The target is the double-stranded RNA-binding domain (DRBM) of double-stranded RNA-binding protein 1 from rice, Oryza sativa subsp. japonica. The site lies mainly on helices, with contributions from nearby loops.

Target sequence: SYKNLLQELAQKHGFSLPVYSTTSDGSVQVPMFKSTVVFQDGSFQGEPANTKKQAEMNAARVAFQHFED

Starting binder, a nanobody (VHH): QVQLVESGGGLVQAGGSLRLSCAASGITFSLYSMAWYRQDPGKQRALVARIFRRGPTQYDDSVKGRFTISRDNAKNTVHLQMNSLKPEDTAVYYCNADKFREGLDYWGQGTQVTVSS

Predicted complex (target, then binder):
């Protein structure tokens, strides 16, 4: 997963671990989550998702791609 | 056959400058993060500077503002511009190529940098 990849990248290079923040802007029936990950002096916002887990994964993907992909 | 070949080391007076170069062959250079490490006698190699494949850089605190890492993907080279050199910068400097997703890691043979007072 991109969360695992981003954590492994941090560990390999001695960075602080990624820190996720998630906001909610939906209803119980139509949930909407948007996550931002702070990593290596950068802030990376992912695409919205219907779960916190997927929103965090989307943010991790953006961050990881910024360095490696 | 993967090769990383360092050049540009040598003897320089304190306050002077050197430019290290590393030429890579046998890899798709643009897919690798490149780094310079140093090794003091009897010690493990320590990171000096890294440039990730997408461009972000990382520096050891002791060289920030004095050293600049750069890469030229068209020429398959990475460089370390070393300014305001100090005697404590004396070490063997190694080029490193790292492809994170594949777990691949390659090293050059090193180039000596000696800074006299």
């Amino acid at each position: 997963s991109y969360k695992n990849l981003l954590q492994e990248l941090a560990q390999k290079h001695g960075f602080s671990l990624p820190v996720y923040s998630t906001t909610s802007d939906g209803s119980v029936q139509v949930p909407m989550f948007k996550s931002t990950v702070v990593f290596q002096d950068g802030s990376f916002q992912g695409e919205p998702a219907n779960t916190k887990k997927q929103a965090e994964m989307n943010a991790a993907r953006v961050a990881f791609q910024h360095f490696e992909d | 056959q993967v090769q990383l070949v360092e050049s540009g080391g040598g003897l320089v007076q304190a306050g002077g400058s050197l430019r290290l170069s590393c030429a890579a062959s046998g890899i798709t250079f643009s897919l690798y993060s490149m780094a310079w490490y140093r090794q003091d006698p009897g010690k493990q190699r320590a990171l000096v500077a890294r440039i990730f494949r997408r461009g972000p850089t990382q520096y050891d605190d002791s060289v920030k503002g004095r050293f600049t890492i750069s890469r030229d993907n068209a020429k398959n080279t990475v460089h370390l511009q070393m300014n305001s050199l100090k005697p404590e910068d004396t070490a063997v400097y190694y080029c490193n190529a790292d492809k994170f997703r594949e777990g691949l890691d390659y090293w050059g043979q090193g180039t000596q940098v000696t800074v006299s007072s």

Residues are numbered sequentially along each chain, not by an antibody scheme. All structures and binding outcomes here were computed, and none was checked by experiment.

At the start, the binder's CDR2 lay against target H13, F15 and the stretch from H66 to D69, while CDR1 reached target E68. In CDR3, F100 rested on target E8, L9, K12 and F64, flanked by salt bridges from D98 to target K12 and from R101 to target D69.

## Variant 1: S33I+F52Y

The S33I+F52Y variant looked like an improvement in the predictions and became the best design so far. In CDR2, Y52 kept the phenylalanine's packing on target H13, F15 and F67, reached L9 and hydrogen-bonded to H13, while binder R50 lost its own bond to that histidine. In CDR1, I33 traded serine's hydrogen bond to target E68 for packing, and the backbone of binder R53 gained a bond to E68. Tyrosine plausibly suits this partly polar patch, though either substitution could have supplied the gain.

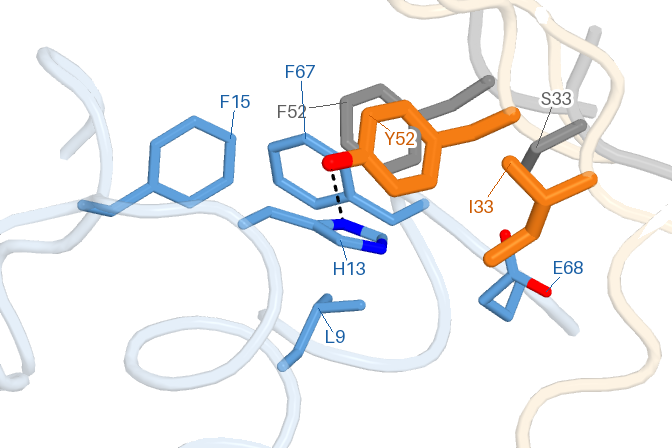
F52Y and S33I with target L9, H13, F15, F67 and E68, showing old side chains in gray, new ones in orange and target residues in blue. Here and below, any dashes link polar atoms that lie close in one sampled model; the text counts only contacts that most of the models share.

## Variant 2: E102L

Placed in the best design so far, E102L shifted predicted binding unfavorably and was dropped. This CDR3 glutamate had made no lasting contact with the target, and the variant could not be placed with confidence, so the contacts did not explain the loss.

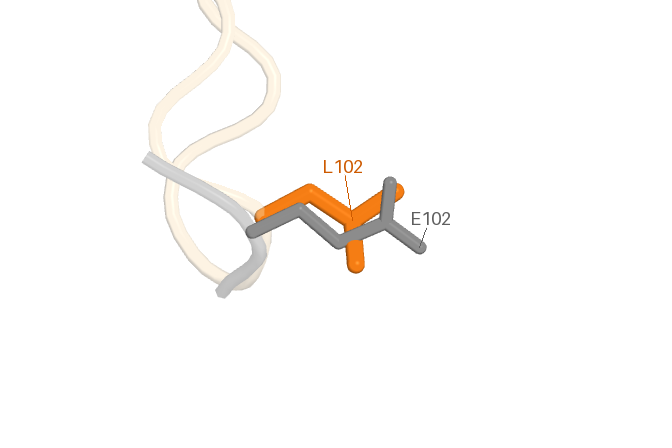
E102L, with no target residue close enough to draw.

## Variant 3: R50D+Y52V

Our calculations indicated that R50D+Y52V strongly disfavored complex formation. Both CDR2 residues had leaned on target H13, and no reliable pose remained. The shorter side chains may have left the histidine and its hydrophobic neighbors uncovered.

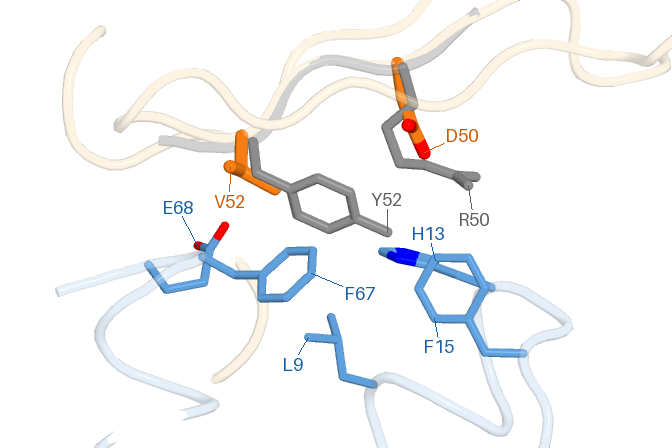
Y52V and R50D laid onto the earlier design's pose, with target L9, H13, F15, F67 and E68.

## Variant 4: I33P+R54L

With I33P+R54L, the binder was expected to bind much less readily, and its pose became uncertain. I33 had touched target E68, while R54 in CDR2 had run along target H66 to D69, hydrogen-bonding to the backbone of F67 and D69. Leucine lacks arginine's reach and positive charge beside this acidic end, and proline may have distorted CDR1.

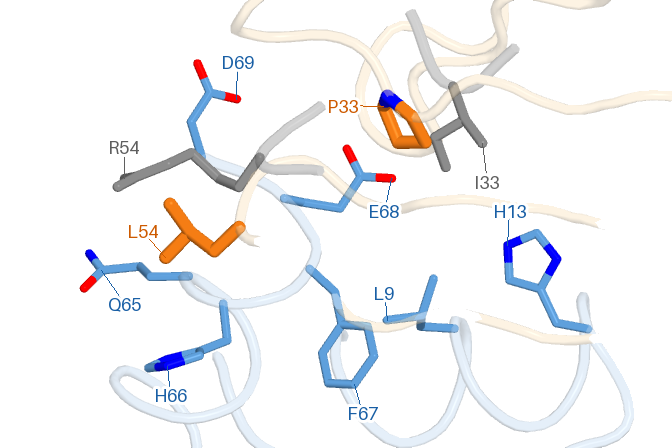
R54L and I33P with target L9, H13, Q65, H66, F67, E68 and D69.

## Variant 5: D98E

In the models, D98E looked like a step forward, and it was kept. Glutamate preserved the salt bridge to target K12, packed against K12 and H13, and added a hydrogen bond to H13. Binder R101 also gained a salt bridge to target E8. The extra methylene apparently let the acid serve both the lysine and the histidine.

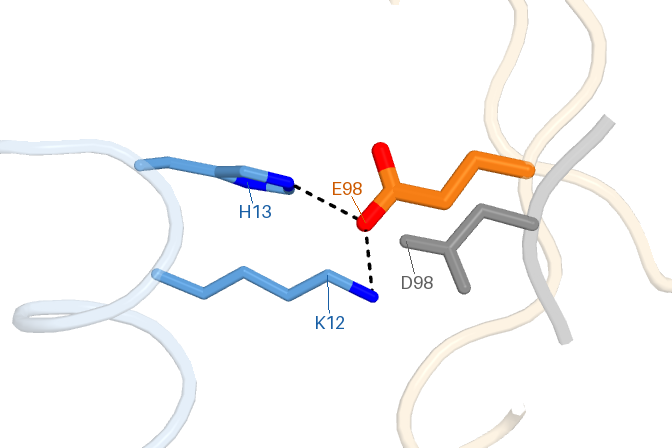
D98E with target K12 and H13.

## Variant 6: K99N+E102L

Adding K99N+E102L moved predicted binding in a favorable direction, and both were carried forward. The old CDR3 residues had only grazed target K12, and neither replacement made steady contact. Binder R101 even lost its packing on target L5 and its bridge to E8, so the contacts did not account for the gain. E102L had fared worse alone, suggesting that its effect depended on neighbors such as N99 or E98.

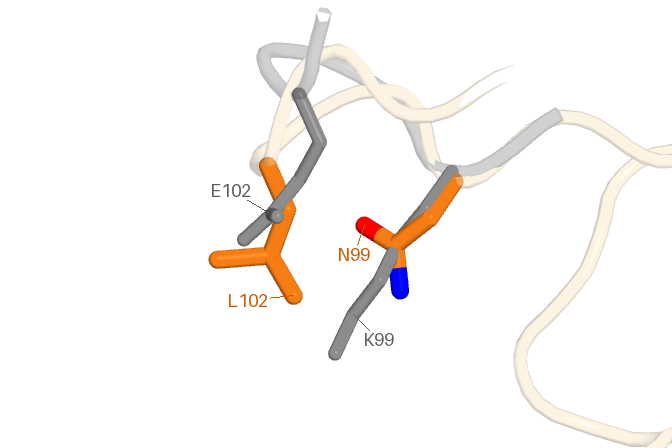
K99N and E102L, with no target residue near enough to show.

## Variant 7: Y52F+E98D

By our calculations, Y52F+E98D weighed heavily against complex formation. These reversions removed the hydroxyl and shortened the acid that had each hydrogen-bonded to target H13, and no dependable pose emerged. Losing both bonds may have left the histidine poorly held.

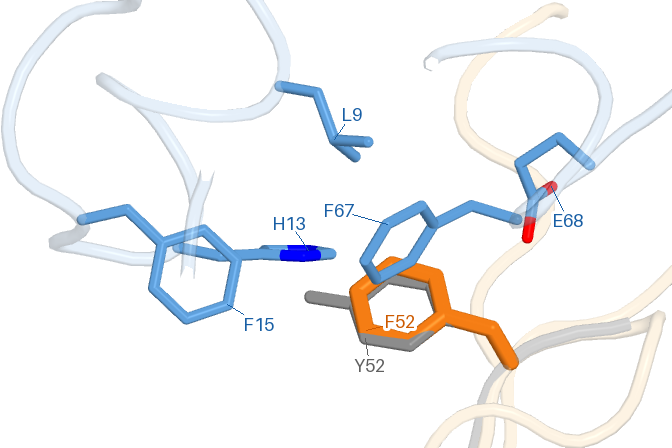
Y52F overlaid on the earlier design's pose, with target L9, H13, F15, F67 and E68.

## Variant 8: P56Y+D105N

Carrying P56Y+D105N, the binder was predicted to engage the target far less readily. P56 in CDR2 had packed on target H66 and F67. Tyrosine kept F67 and hydrogen-bonded to Q40 but gave up H66, and binder R54 lost its packing on target E68. Position 105 in CDR3 only brushed target K12 either way, although asparagine removed a negative charge near it. An altered CDR2 shape, that lost charge or both could have been responsible.

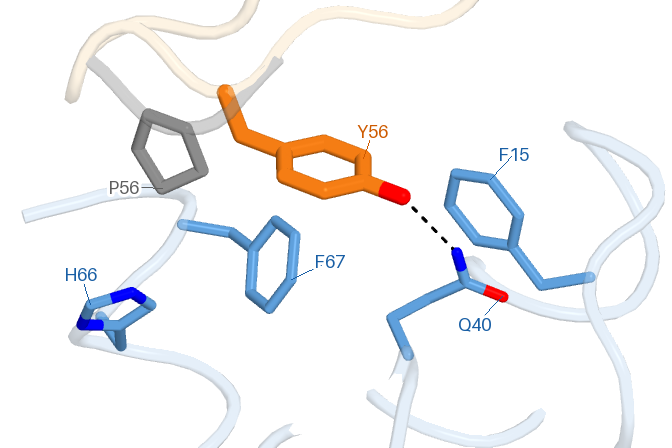
P56Y with target F15, Q40, H66 and F67.

## Variant 9: P56V+E98D

The modelled P56V+E98D variant looked like a long step backward. Valine touched target H66 and F67 just as proline had. Aspartate kept the bridge to target K12 but lost the packing on K12 and H13 and the hydrogen bond to H13.

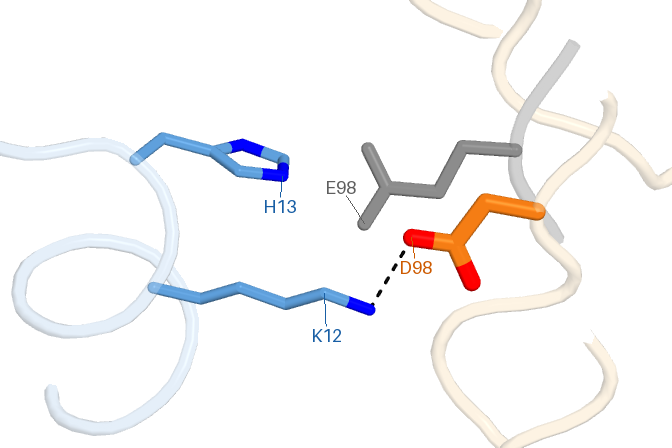
E98D with target K12 and H13.

## Variant 10: Y52T+E98N

Introduced together, Y52T+E98N shifted computed binding sharply for the worse, leaving no trustworthy pose. Threonine offers a hydroxyl but no ring to cover target L9, H13, F15 and F67. Asparagine is shorter than glutamate and cannot form a salt bridge with target K12. Either deficit could have mattered.

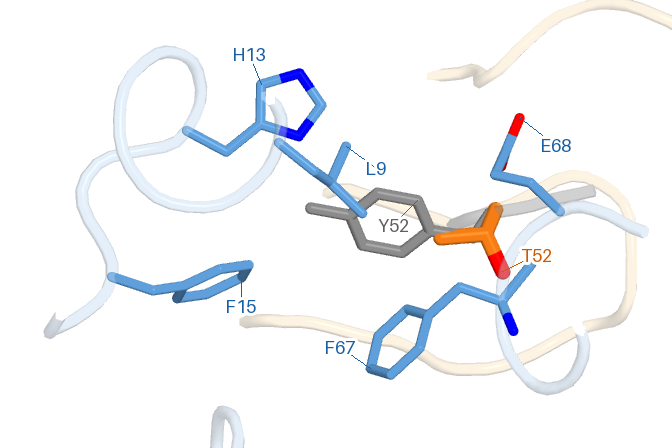
Y52T superimposed on the earlier design's pose, with target L9, H13, F15, F67 and E68.

## Variant 11: E98D

The calculations showed E98D alone disfavoring the complex. Again the bridge to target K12 survived while the packing and the bond to H13 vanished, which argued that length mattered as well as charge. The loss was smaller than in variants 7 and 9, suggesting that Y52F and P56V had each added a cost. For P56V, that may reflect the loss of proline's rigidity.

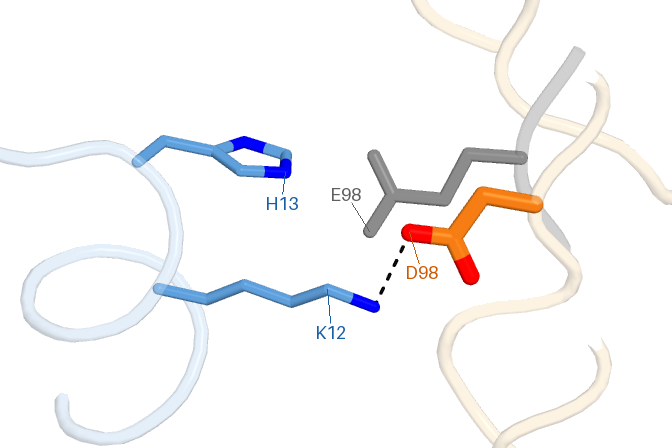
The E98D substitution beside target K12 and H13.

## Variant 12: F100W

With F100W, the binder was computed to bind much less readily. Phenylalanine had nestled among target E8, L9, K12 and F64, whereas the tryptophan variant found no convincing pose. The larger ring was probably too bulky for that space.

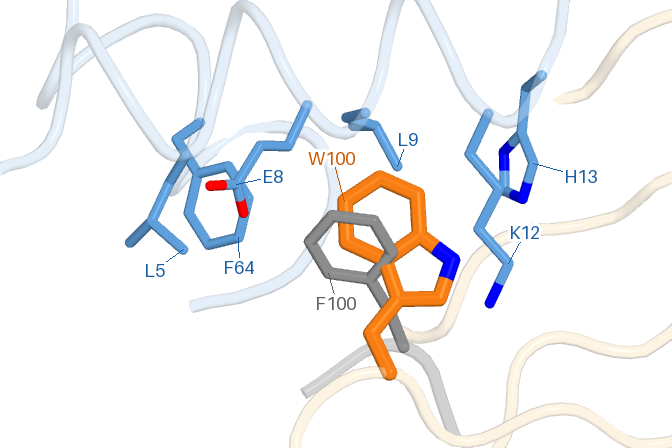
F100W laid onto the earlier design's pose, with target L5, E8, L9, K12, H13 and F64.

## Variant 13: L31S+T57I

L31S+T57I looked like an improvement in the models and became the best design so far. Position 31 in CDR1 made no persistent target contact before or after. In CDR2, T57 had a backbone hydrogen bond to target Q40, which I57 merely skimmed. The contacts offered no explanation for the gain.

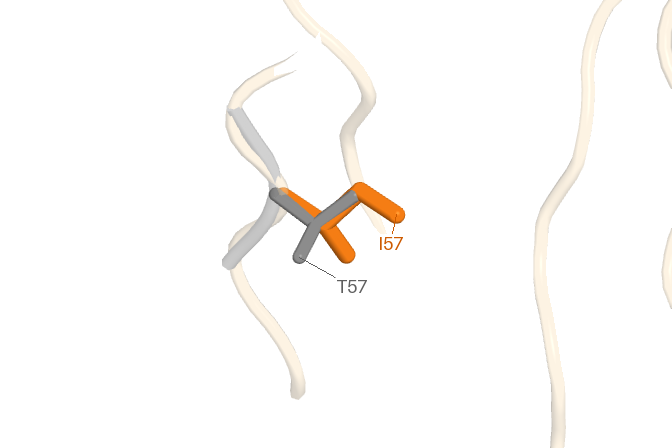
T57I, with no target residue close enough to draw.

## Variant 14: Q58M+F100I

Placed in that design, Q58M+F100I made predicted binding far less favorable, and the pose was unresolved. Q58 in CDR2 had packed on target F15 and hydrogen-bonded to the backbone of H13, a bond methionine's side chain cannot donate. Isoleucine may also have filled the space between target L9 and F64 less well than a flat ring.

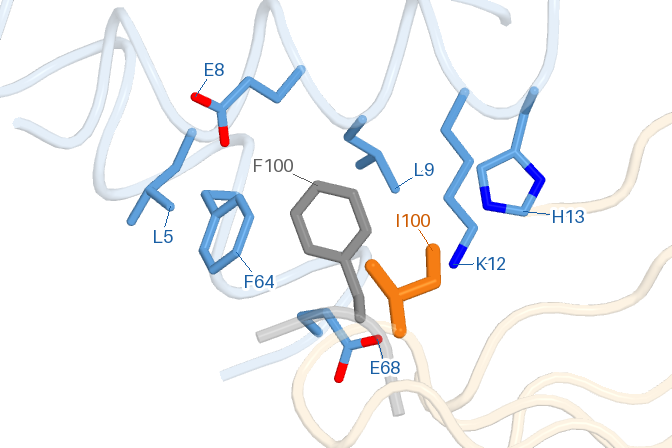
F100I with target L5, E8, L9, K12, H13, F64 and E68.

## Variant 15: I57V+F100M

Our calculations indicated that I57V+F100M strongly disfavored binding. Valine, like isoleucine, hardly met target Q40. Methionine kept only target L9, losing E8, K12 and F64. That made F100M the likelier cause, although it was not tested alone.

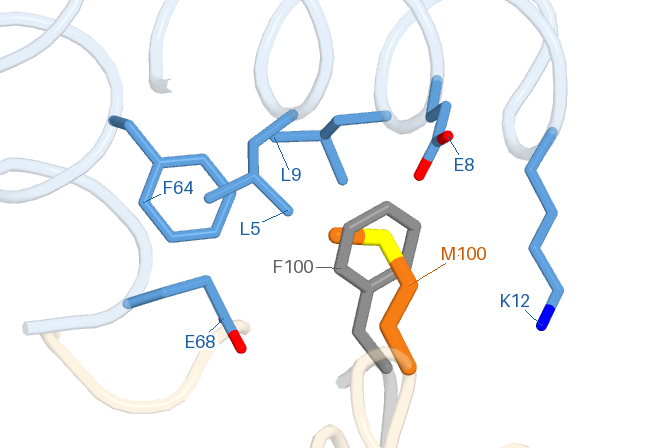
F100M with target L5, E8, L9, K12, F64 and E68.

## Variant 16: R50F+I57F

Bearing R50F+I57F, the binder was expected to bind far less readily, and no confident placement was found. R50 had packed on target H13, while I57 had only glanced off Q40. The rigid rings may have crowded CDR2, or arginine's flexible, polar side chain may have been needed beside the histidine.

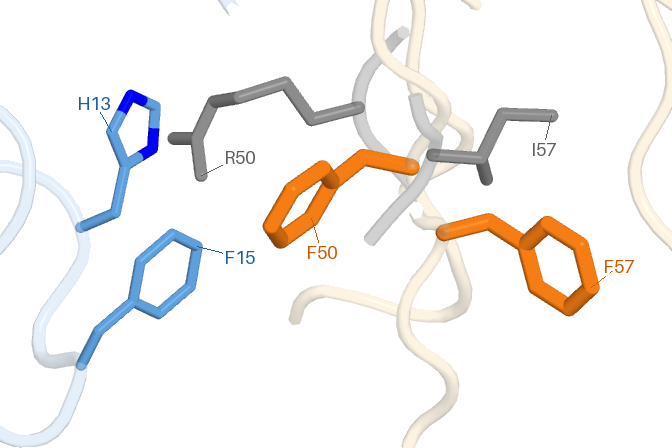
R50F and I57F with target H13 and F15.

## The final design and what the target wants

The best design overall was variant 13, carrying L31S+S33I+F52Y+T57I+D98E+K99N+E102L. It was predicted to bind far better than the start, with a confidently modelled interface.

Final sequence: QVQLVESGGGLVQAGGSLRLSCAASGITFSSYIMAWYRQDPGKQRALVARIYRRGPIQYDDSVKGRFTISRDNAKNTVHLQMNSLKPEDTAVYYCNAENFRLGLDYWGQGTQVTVSS

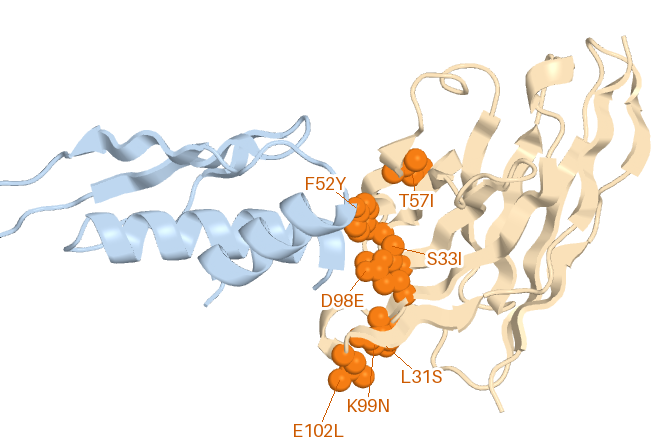
The whole final complex, with the target in pale blue, the binder in pale orange and side chains that differ from the start as orange spheres.

The predictions favored a binder that surrounded target H13. Tyrosine at 52 covered it along with L9, F15 and F67, glutamate at 98 linked it to K12, and R50 and Q58 held its side chain and backbone. Position 100 favored a ring of phenylalanine's size against target E8, L9, K12 and F64. At the target's acidic end, binder R53 and R54 gripped the backbone, R53 and R101 paired with D69, and I33 packed on E68. Compact P56 lay against target H66 and F67, and D105 formed a further salt bridge with target K12.

The models argued most directly against shortening the acid at 98 or enlarging the ring at 100. Variants that replaced R50, Y52, R54, P56 or Q58, or made position 100 aliphatic, also fared poorly, though always with a second substitution present. Gains at the fringe of the interface had no clear structural cause and may not transfer to other designs.